Mutations in a minibinder against bacterial ureidoglycolate lyase

The target was bacterial ureidoglycolate lyase: MKLCRFSSGKEEKKGILENGKIKEVIGSFFTGFTVTTNEYDPDKVKFLPPVLPSKVVCVGRNYAEHAKELGNEVPEEPLIFLKPSTAIIGTEDCIIYPSTSREVHFEAELGVVIGKKCKAVTPDQAKDYILGFTCVNDVTARDIQKKENKFTRAKSFDTFCPIGPVIQTELNPLSVQVISRLNGEIKQNGNTKDMIHNVYQLISFISNVMTLLPGDLIATGTPSGVGPMNVGDTIEVEVEGIGILRNYVKQ

The starting binder was: RLSEDDIRFLLRAYIRENASSLGDDQRDELFDRFSDPFEALLSSNGDERAMVRFHEAFEAAADRLRQ

This is the structural model for those sequences.
């Protein structure tokens, strides 16, 4: 199922995107929902971020070629960091270019949406805690990251965490294509099979550091081919089986 | 087994998702009113009929507050 959040009029709604239509659902993605008879045209609604996480846990250096292209060694354990929930935007929203950076990069990532409270789980158990998967753009002020050798400021500007457009609940995360396009030109073309730590290993690792709550998001790392965006650019992140997350760069 | 804090978190999320147009005081009224029914729903372990009954009662209460 492709779960979505959207607005049509004043109220925020939830639905299933299927066969070019949105079927409205009632209830909660985390405690149970039912499908109604109400349908919406996906071209006439505004898609919202499909989840409102309490936190976004991001993974660095999870693709060997990406670590190499930035001059980084591949660590034995993944580097984890946070993006604040205030950085989240949905598809078709604007990435705001911060005045304090001159080099803002896209990073296409598979996102994992946690379905239920998850603490100290094994990789074999991890599947039972997943609601589904989404696209993430781990937007980064690369010059700030290099200058500070830290992730928080570089990764945490408002608008620096586009997510969506939907949550795909039926996906094998061990081998899916991850693509970015800048103004229609492919920049990243990776596959999650090349991740150093797979989705289940990441969930296990992170859940031994912190409690993961329903709706929390894990951005699983980015393949090689990251690069700058400029004001006026259109950036797309596509994950096989999910869809296209599209954003516009403004000042 | 869900803790009391887990149940409160999930009900707050349910209200935010299903009564987004209401103000804080109105959402607090729904939280207070639906705490015991919501805990009972979660104890039903995914019973679809219980979920539908809960949502119908919730929407009726929320609609009265929207007017």
């Amino acid at each position: 199922m492709k779960l979505c959040r959207f607005s049509s009029g004043k109220e925020e709604k939830k639905g299933i995107l299927e066969n070019g239509k949105i079927k409205e659902v009632i209830g909660s993605f985390f405690t149970g929902f039912t499908v109604t008879t109400n349908e919406y045209d996906p071209d006439k609604v505004k898609f919202l971020p499909p989840v409102l996480p309490s936190k976004v846990v991001c993974v660095g250096r999870n693709y060997a070629e990406h670590a190499k292209e930035l001059g980084n060694e591949v660590p034995e354990e993944p580097l984890i960091f946070l993006k604040p929930s205030t950085a989240i935007i949905g598809t078709e929203d604007c990435i705001i270019y911060p005045s304090t950076s001159r080099e803002v990069h896209f990073e296409a990532e598979l996102g994992v949406v946690i379905g239920k409270k998850c603490k100290a789980v094994t990789p074999d158990q991890a599947k039972d805690y997943i609601l589904g998967f989404t696209c993430v753009n781990d937007v980064t002020a690369r010059d700030i990251q290099k200058k500070e050798n830290k992730f928080t400021r570089a990764k945490s500007f408002d608008t620096f965490c586009p997510i969506g457009p939907v949550i795909q609940t039926e996906l094998n995360p061990l081998s899916v294509q991850v693509i970015s396009r800048l103004n229609g030109e492919i920049k990243q073309n990776g596959n999650t099979k090349d991740m150093i730590h797979n989705v289940y290993q990441l969930i296990s690792f992170i859940s031994n550091v912190m409690t993961l709550l329903p709706g929390d998001l894990i951005a699983t790392g980015t393949p090689s081919g990251v690069g700058p965006m400029n004001v006026g650019d259109t950036i797309e992140v596509e994950v096989e089986g999910i869809g296209i997350l599209r954003n516009y760069v403004k000042q | 087994r869900l803790s009391e804090d887990d149940i409160r978190f999930l009900l707050r999320a349910y209200i935010r998702e299903n009564a987004s147009s209401l103000g804080d005081d109105q959402r607090d009224e729904l939280f207070d009113r639906f705490s015991d029914p919501f805990e009972a729903l979660l104890s039903s372990n995914g019973d679809e009929r219980a979920m539908v009954r809960f949502h119908e009662a919730f929407e009726a209460a929320a609609d009265r507050l929207r007017q």

All structures and outcomes described here were predicted by a structural model, and none was verified by experiment.

The first trial evaluated tryptophan in place of Ser20, and the result was a looser predicted binder than the starting design. The backbone of this loop serine had hydrogen-bonded to target Glu11. Tryptophan lay against target Glu12 and Leu52 instead, and binder Arg66 lost its salt bridge to Glu11. The new packing apparently did not repay those polar losses.

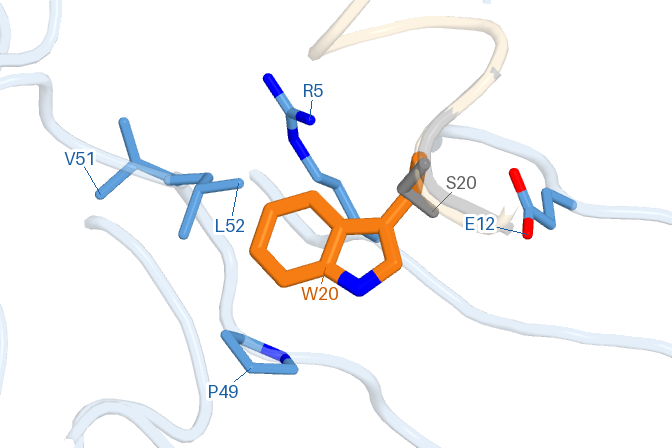
Tryptophan (orange) in place of Ser20 (gray), with the old binder laid onto the new pose and target residues, including Glu12 and Leu52, in blue. Here and below, any dashes link polar atoms that lie close in one sampled model; only those that persist from model to model count as bonds in the text.

As far as predicted binding went, isoleucine in place of Leu10 was highly detrimental. From helix 1, leucine had rested against target Thr31 and Pro214, whereas the variant could not be placed reliably. Both side chains are hydrophobic, so branching next to the backbone may have been the problem.

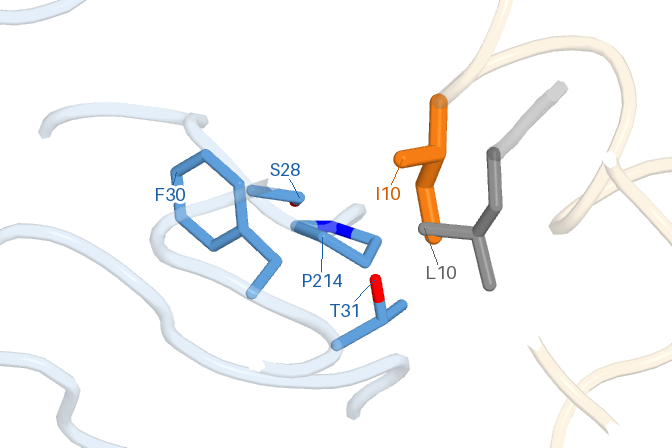
Isoleucine in place of Leu10, near target Phe30, Thr31 and Pro214.

Per the model, glutamine in place of Tyr14 probably impaired recognition of the target severely. This helix 1 tyrosine had covered target Gly27 and Ser28, and without it no convincing arrangement emerged. A flexible amide presumably could not replace a flat ring lying along that loop.

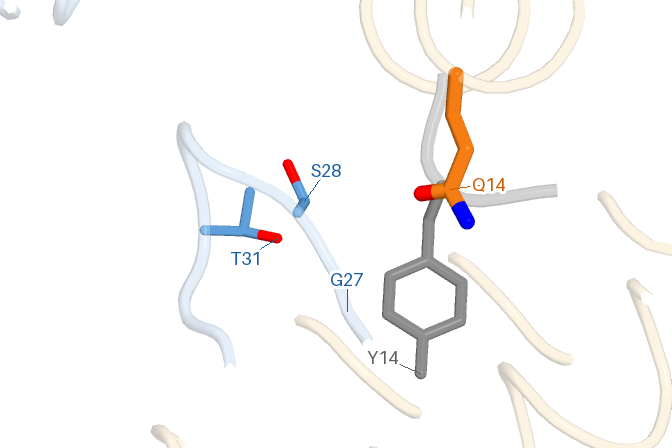
Glutamine in place of Tyr14, near target Gly27, Ser28 and Thr31.

Proline in place of Arg49 left the binder's modelled hold about as it was, and was not kept. Neither residue consistently touched the target, and the position lay near the start of helix 3, where proline is more easily accommodated.

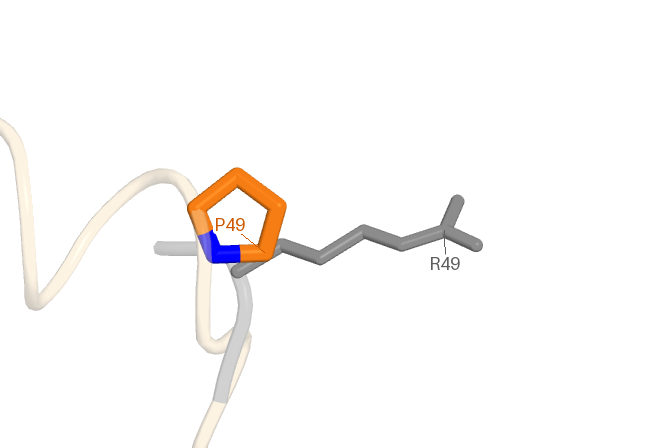
Proline in place of Arg49, with no target residue close enough to draw.

Incorporating asparagine in place of Phe9 was predicted to reduce affinity sharply. The ring had reached from helix 1 to target Leu213 and Pro214, and the variant had no dependable binding mode. Asparagine was probably too small to cover this hydrophobic patch.

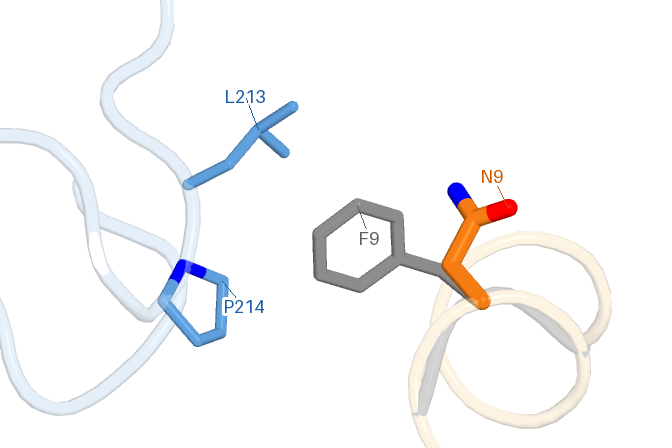
Asparagine in place of Phe9, laid onto the earlier pose beside target Leu213 and Pro214.

Next came leucine in place of Met51, which gave a tighter predicted binder and became the running best. In helix 3, methionine had touched target Gly32, Phe33 and Thr34. Leucine kept only Phe33 and Thr34, and binder Arg66 lost its salt bridge to target Glu11. The contacts therefore did not explain the gain, though a less flexible side chain may have cost less to immobilize.

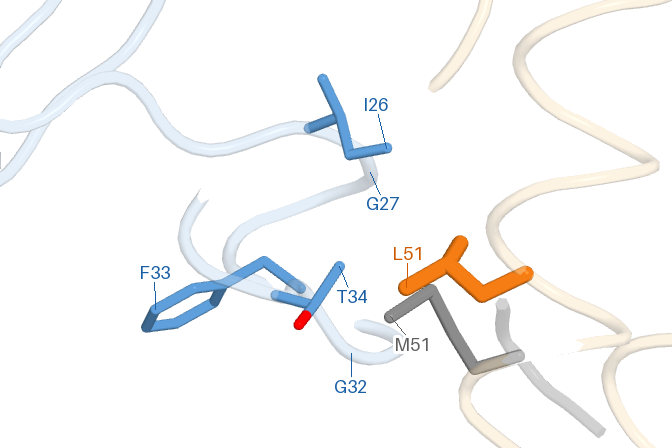
Leucine in place of Met51, near target Gly32, Phe33 and Thr34.

For computed binding, phenylalanine in place of Tyr14 was strongly detrimental. Without the hydroxyl, the ring still met target Gly27 but no longer Ser28. Binder Glu17 also lost its contacts with Ser28 and its hydrogen bond to the backbone of target Phe29. Together with the glutamine trial, this suggested that both ring and hydroxyl mattered.

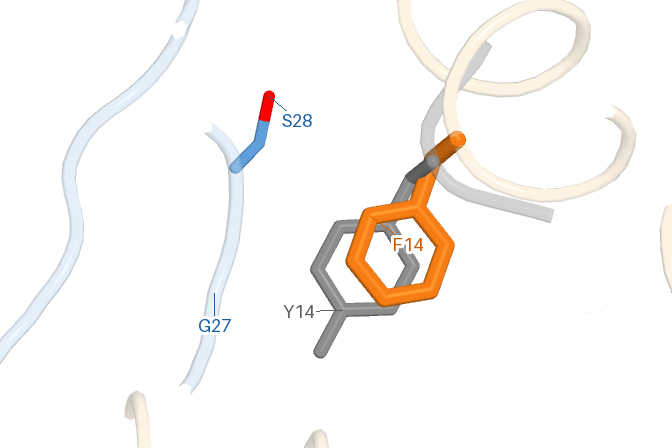
Phenylalanine in place of Tyr14, near target Gly27 and Ser28.

According to the model, glycine in place of Leu51 probably weakened recognition greatly. The packing against target Phe33 and Thr34 vanished, as did the bonds from binder Glu17 to target Ser28 and Phe29. Glycine offers no side chain to cover that strand and may also have destabilized helix 3.

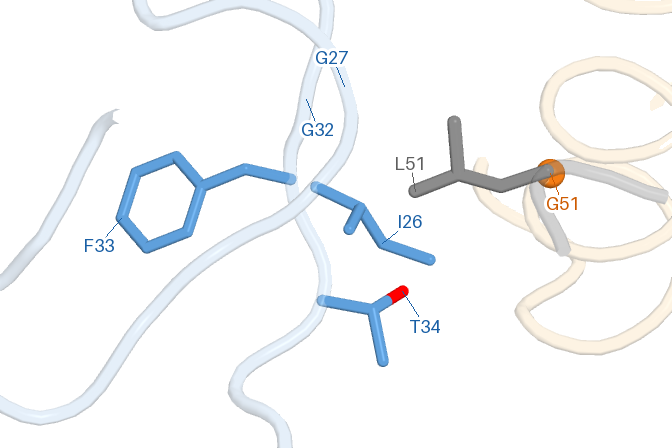
Glycine in place of Leu51, near target Gly32, Phe33 and Thr34.

Valine in place of Ala13 left the predicted hold tighter than that of the running best, and was carried forward with Leu51. Alanine had made no lasting contact from helix 1, but valine reached target Phe30, plausibly filling a hydrophobic gap. Binder Arg16 also settled against target Leu52, while binder Ser20 and the Glu17 backbone gained hydrogen bonds to target Arg5.

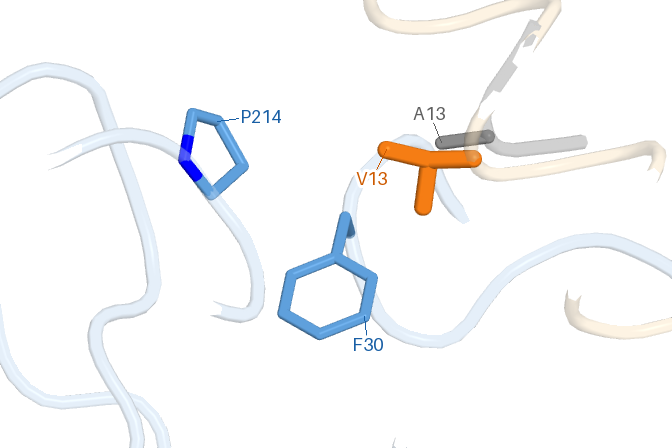
Valine in place of Ala13, near target Phe30 and Pro214.

Introducing arginine in place of Asp63 was not expected to alter affinity appreciably, and the running best stood. Aspartate had not engaged the target from helix 3, whereas arginine formed a salt bridge with target Glu11. Such a pair may gain little when water competes for both charges.

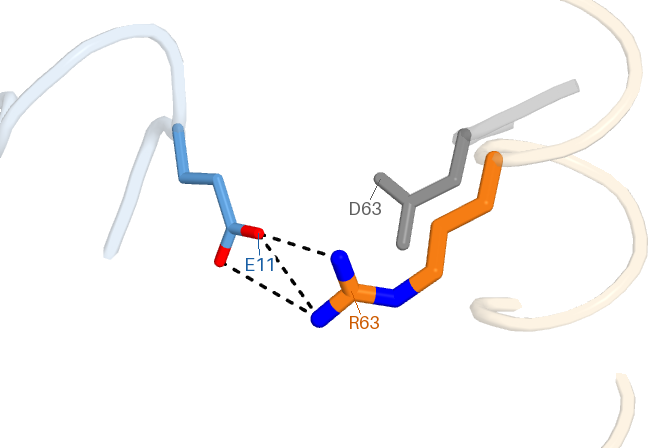
Arginine in place of Asp63, near target Glu11.

With asparagine in place of Asp6 under evaluation, the modelled binder was looser than the running best. The neutral amide gave up the salt bridge from helix 1 to target Lys117. Elsewhere, binder Leu10 and Arg16 parted from target Pro214 and Leu52, respectively. New contacts, including a salt bridge between binder Glu17 and target Lys14, apparently did not compensate.

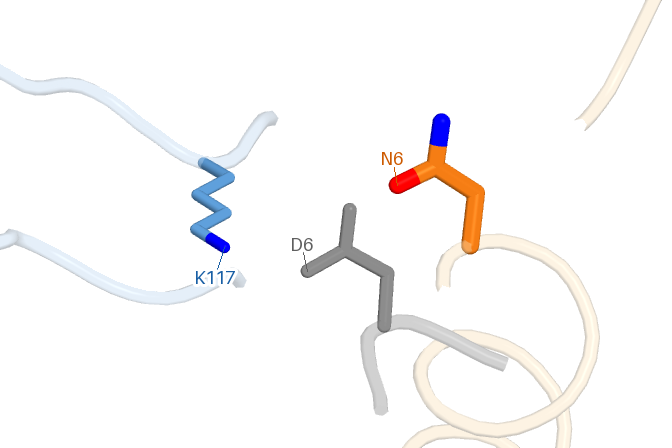
Asparagine in place of Asp6, near target Lys117.

In terms of predicted binding, glutamate in place of Leu42 was detrimental. Both residues leaned on target Thr31 from helix 2, and binder Phe38 now joined in. However, the binder's backbone lost hydrogen bonds to target Arg5 and Glu12. A charge at this packing site may have shifted how the binder sat.

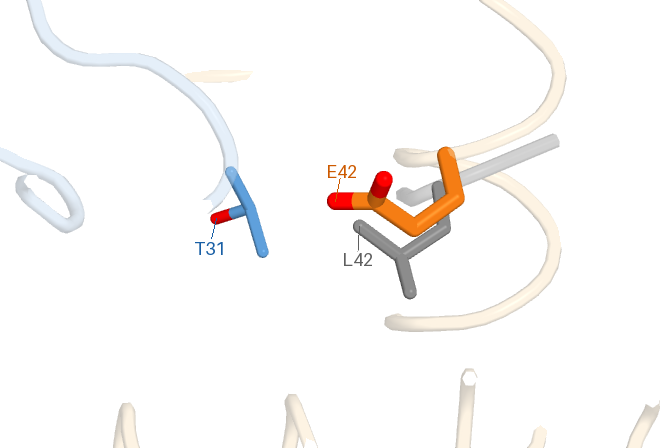
Glutamate in place of Leu42, near target Thr31.

Per the model, tyrosine in place of Arg16 probably left recognition intact, and it was not adopted. Either side chain lay against target Leu52 from helix 1, suggesting that a ring could serve as well as arginine's long stem.

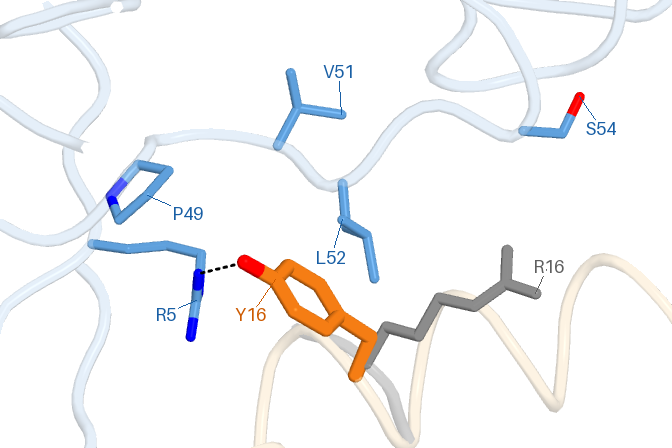
Tyrosine in place of Arg16, near target Arg5, Val51 and Leu52.

Histidine in place of Phe9 made the computed hold on the target tighter, and joined the running best. The new ring lost contact with target Ser54 but stayed against Leu213 and Pro214, adding a hydrogen bond to the Pro214 backbone. Unlike asparagine, histidine seemed to supply a polar group without sacrificing ring packing.

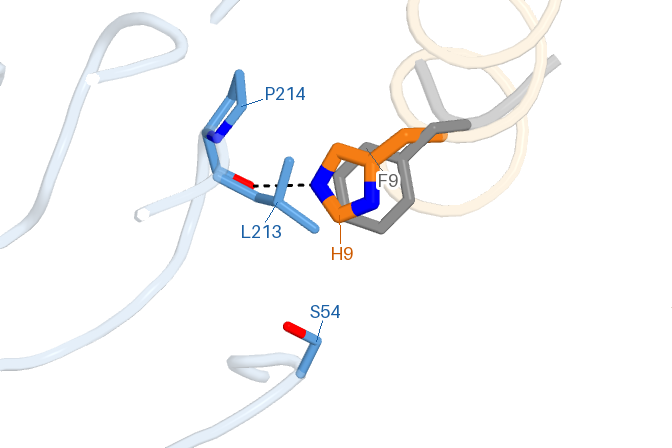
Histidine in place of Phe9, near target Ser54, Leu213 and Pro214.

Incorporating lysine in place of Arg49 was predicted to leave affinity essentially unchanged, so arginine stayed. As in the proline trial, this helix 3 position made no persistent contact before or after the mutation.

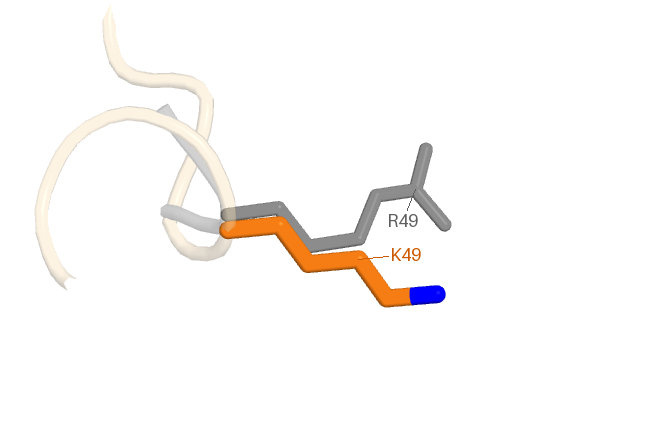
Lysine in place of Arg49, with no target residue close enough to draw.

The trial of threonine in place of Ser44 gave about as tight a predicted binder as the running best, and the mutation was not kept. Neither residue engaged the target from helix 2, so the extra methyl presumably had nothing to contribute.

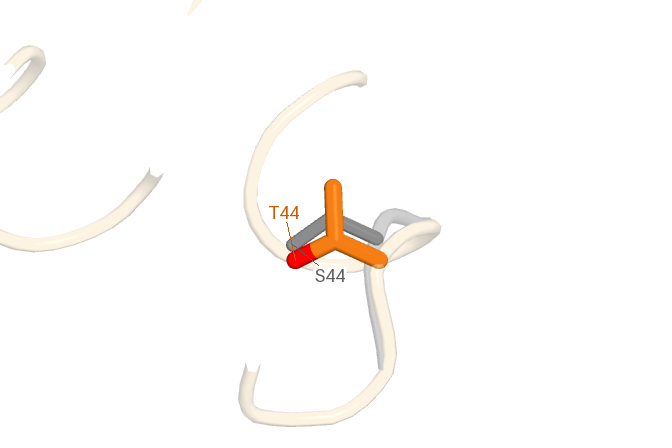
Threonine in place of Ser44, with no target residue close enough to draw.

The best design overall combined His9, Val13 and Leu51, and was predicted to bind far better than the start, with a confidently modelled interface: RLSEDDIRHLLRVYIRENASSLGDDQRDELFDRFSDPFEALLSSNGDERALVRFHEAFEAAADRLRQ

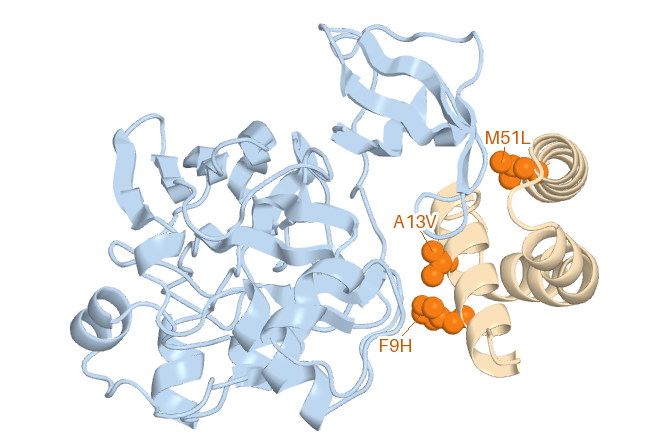
The whole final complex, with the target pale blue, the binder pale orange and the mutated side chains His9, Val13 and Leu51 as orange spheres.

The predictions favored an interface carried mainly by helix 1. Around target Leu213 and Pro214, they preferred a ring at binder position 9, best of all a histidine that also bonded to the backbone, with leucine at 10. Along the target loop from Gly27 to Thr31, they favored valine at 13 and tyrosine at 14, accompanied by hydrogen bonds from binder Glu17 and Asn18, which were never varied. An acid at 6 facing target Lys117, leucine at 42 on target Thr31, and leucine at 51 on target Phe33 and Thr34 rounded out the preferences.

They disfavored losing the ring at 9, the hydroxyl at 14, the charge at 6 or the side chain at 51, as well as isoleucine at 10, tryptophan at 20 and glutamate at 42. The mutations tried at 16, 44, 49 and 63 mattered little, even when one added a salt bridge.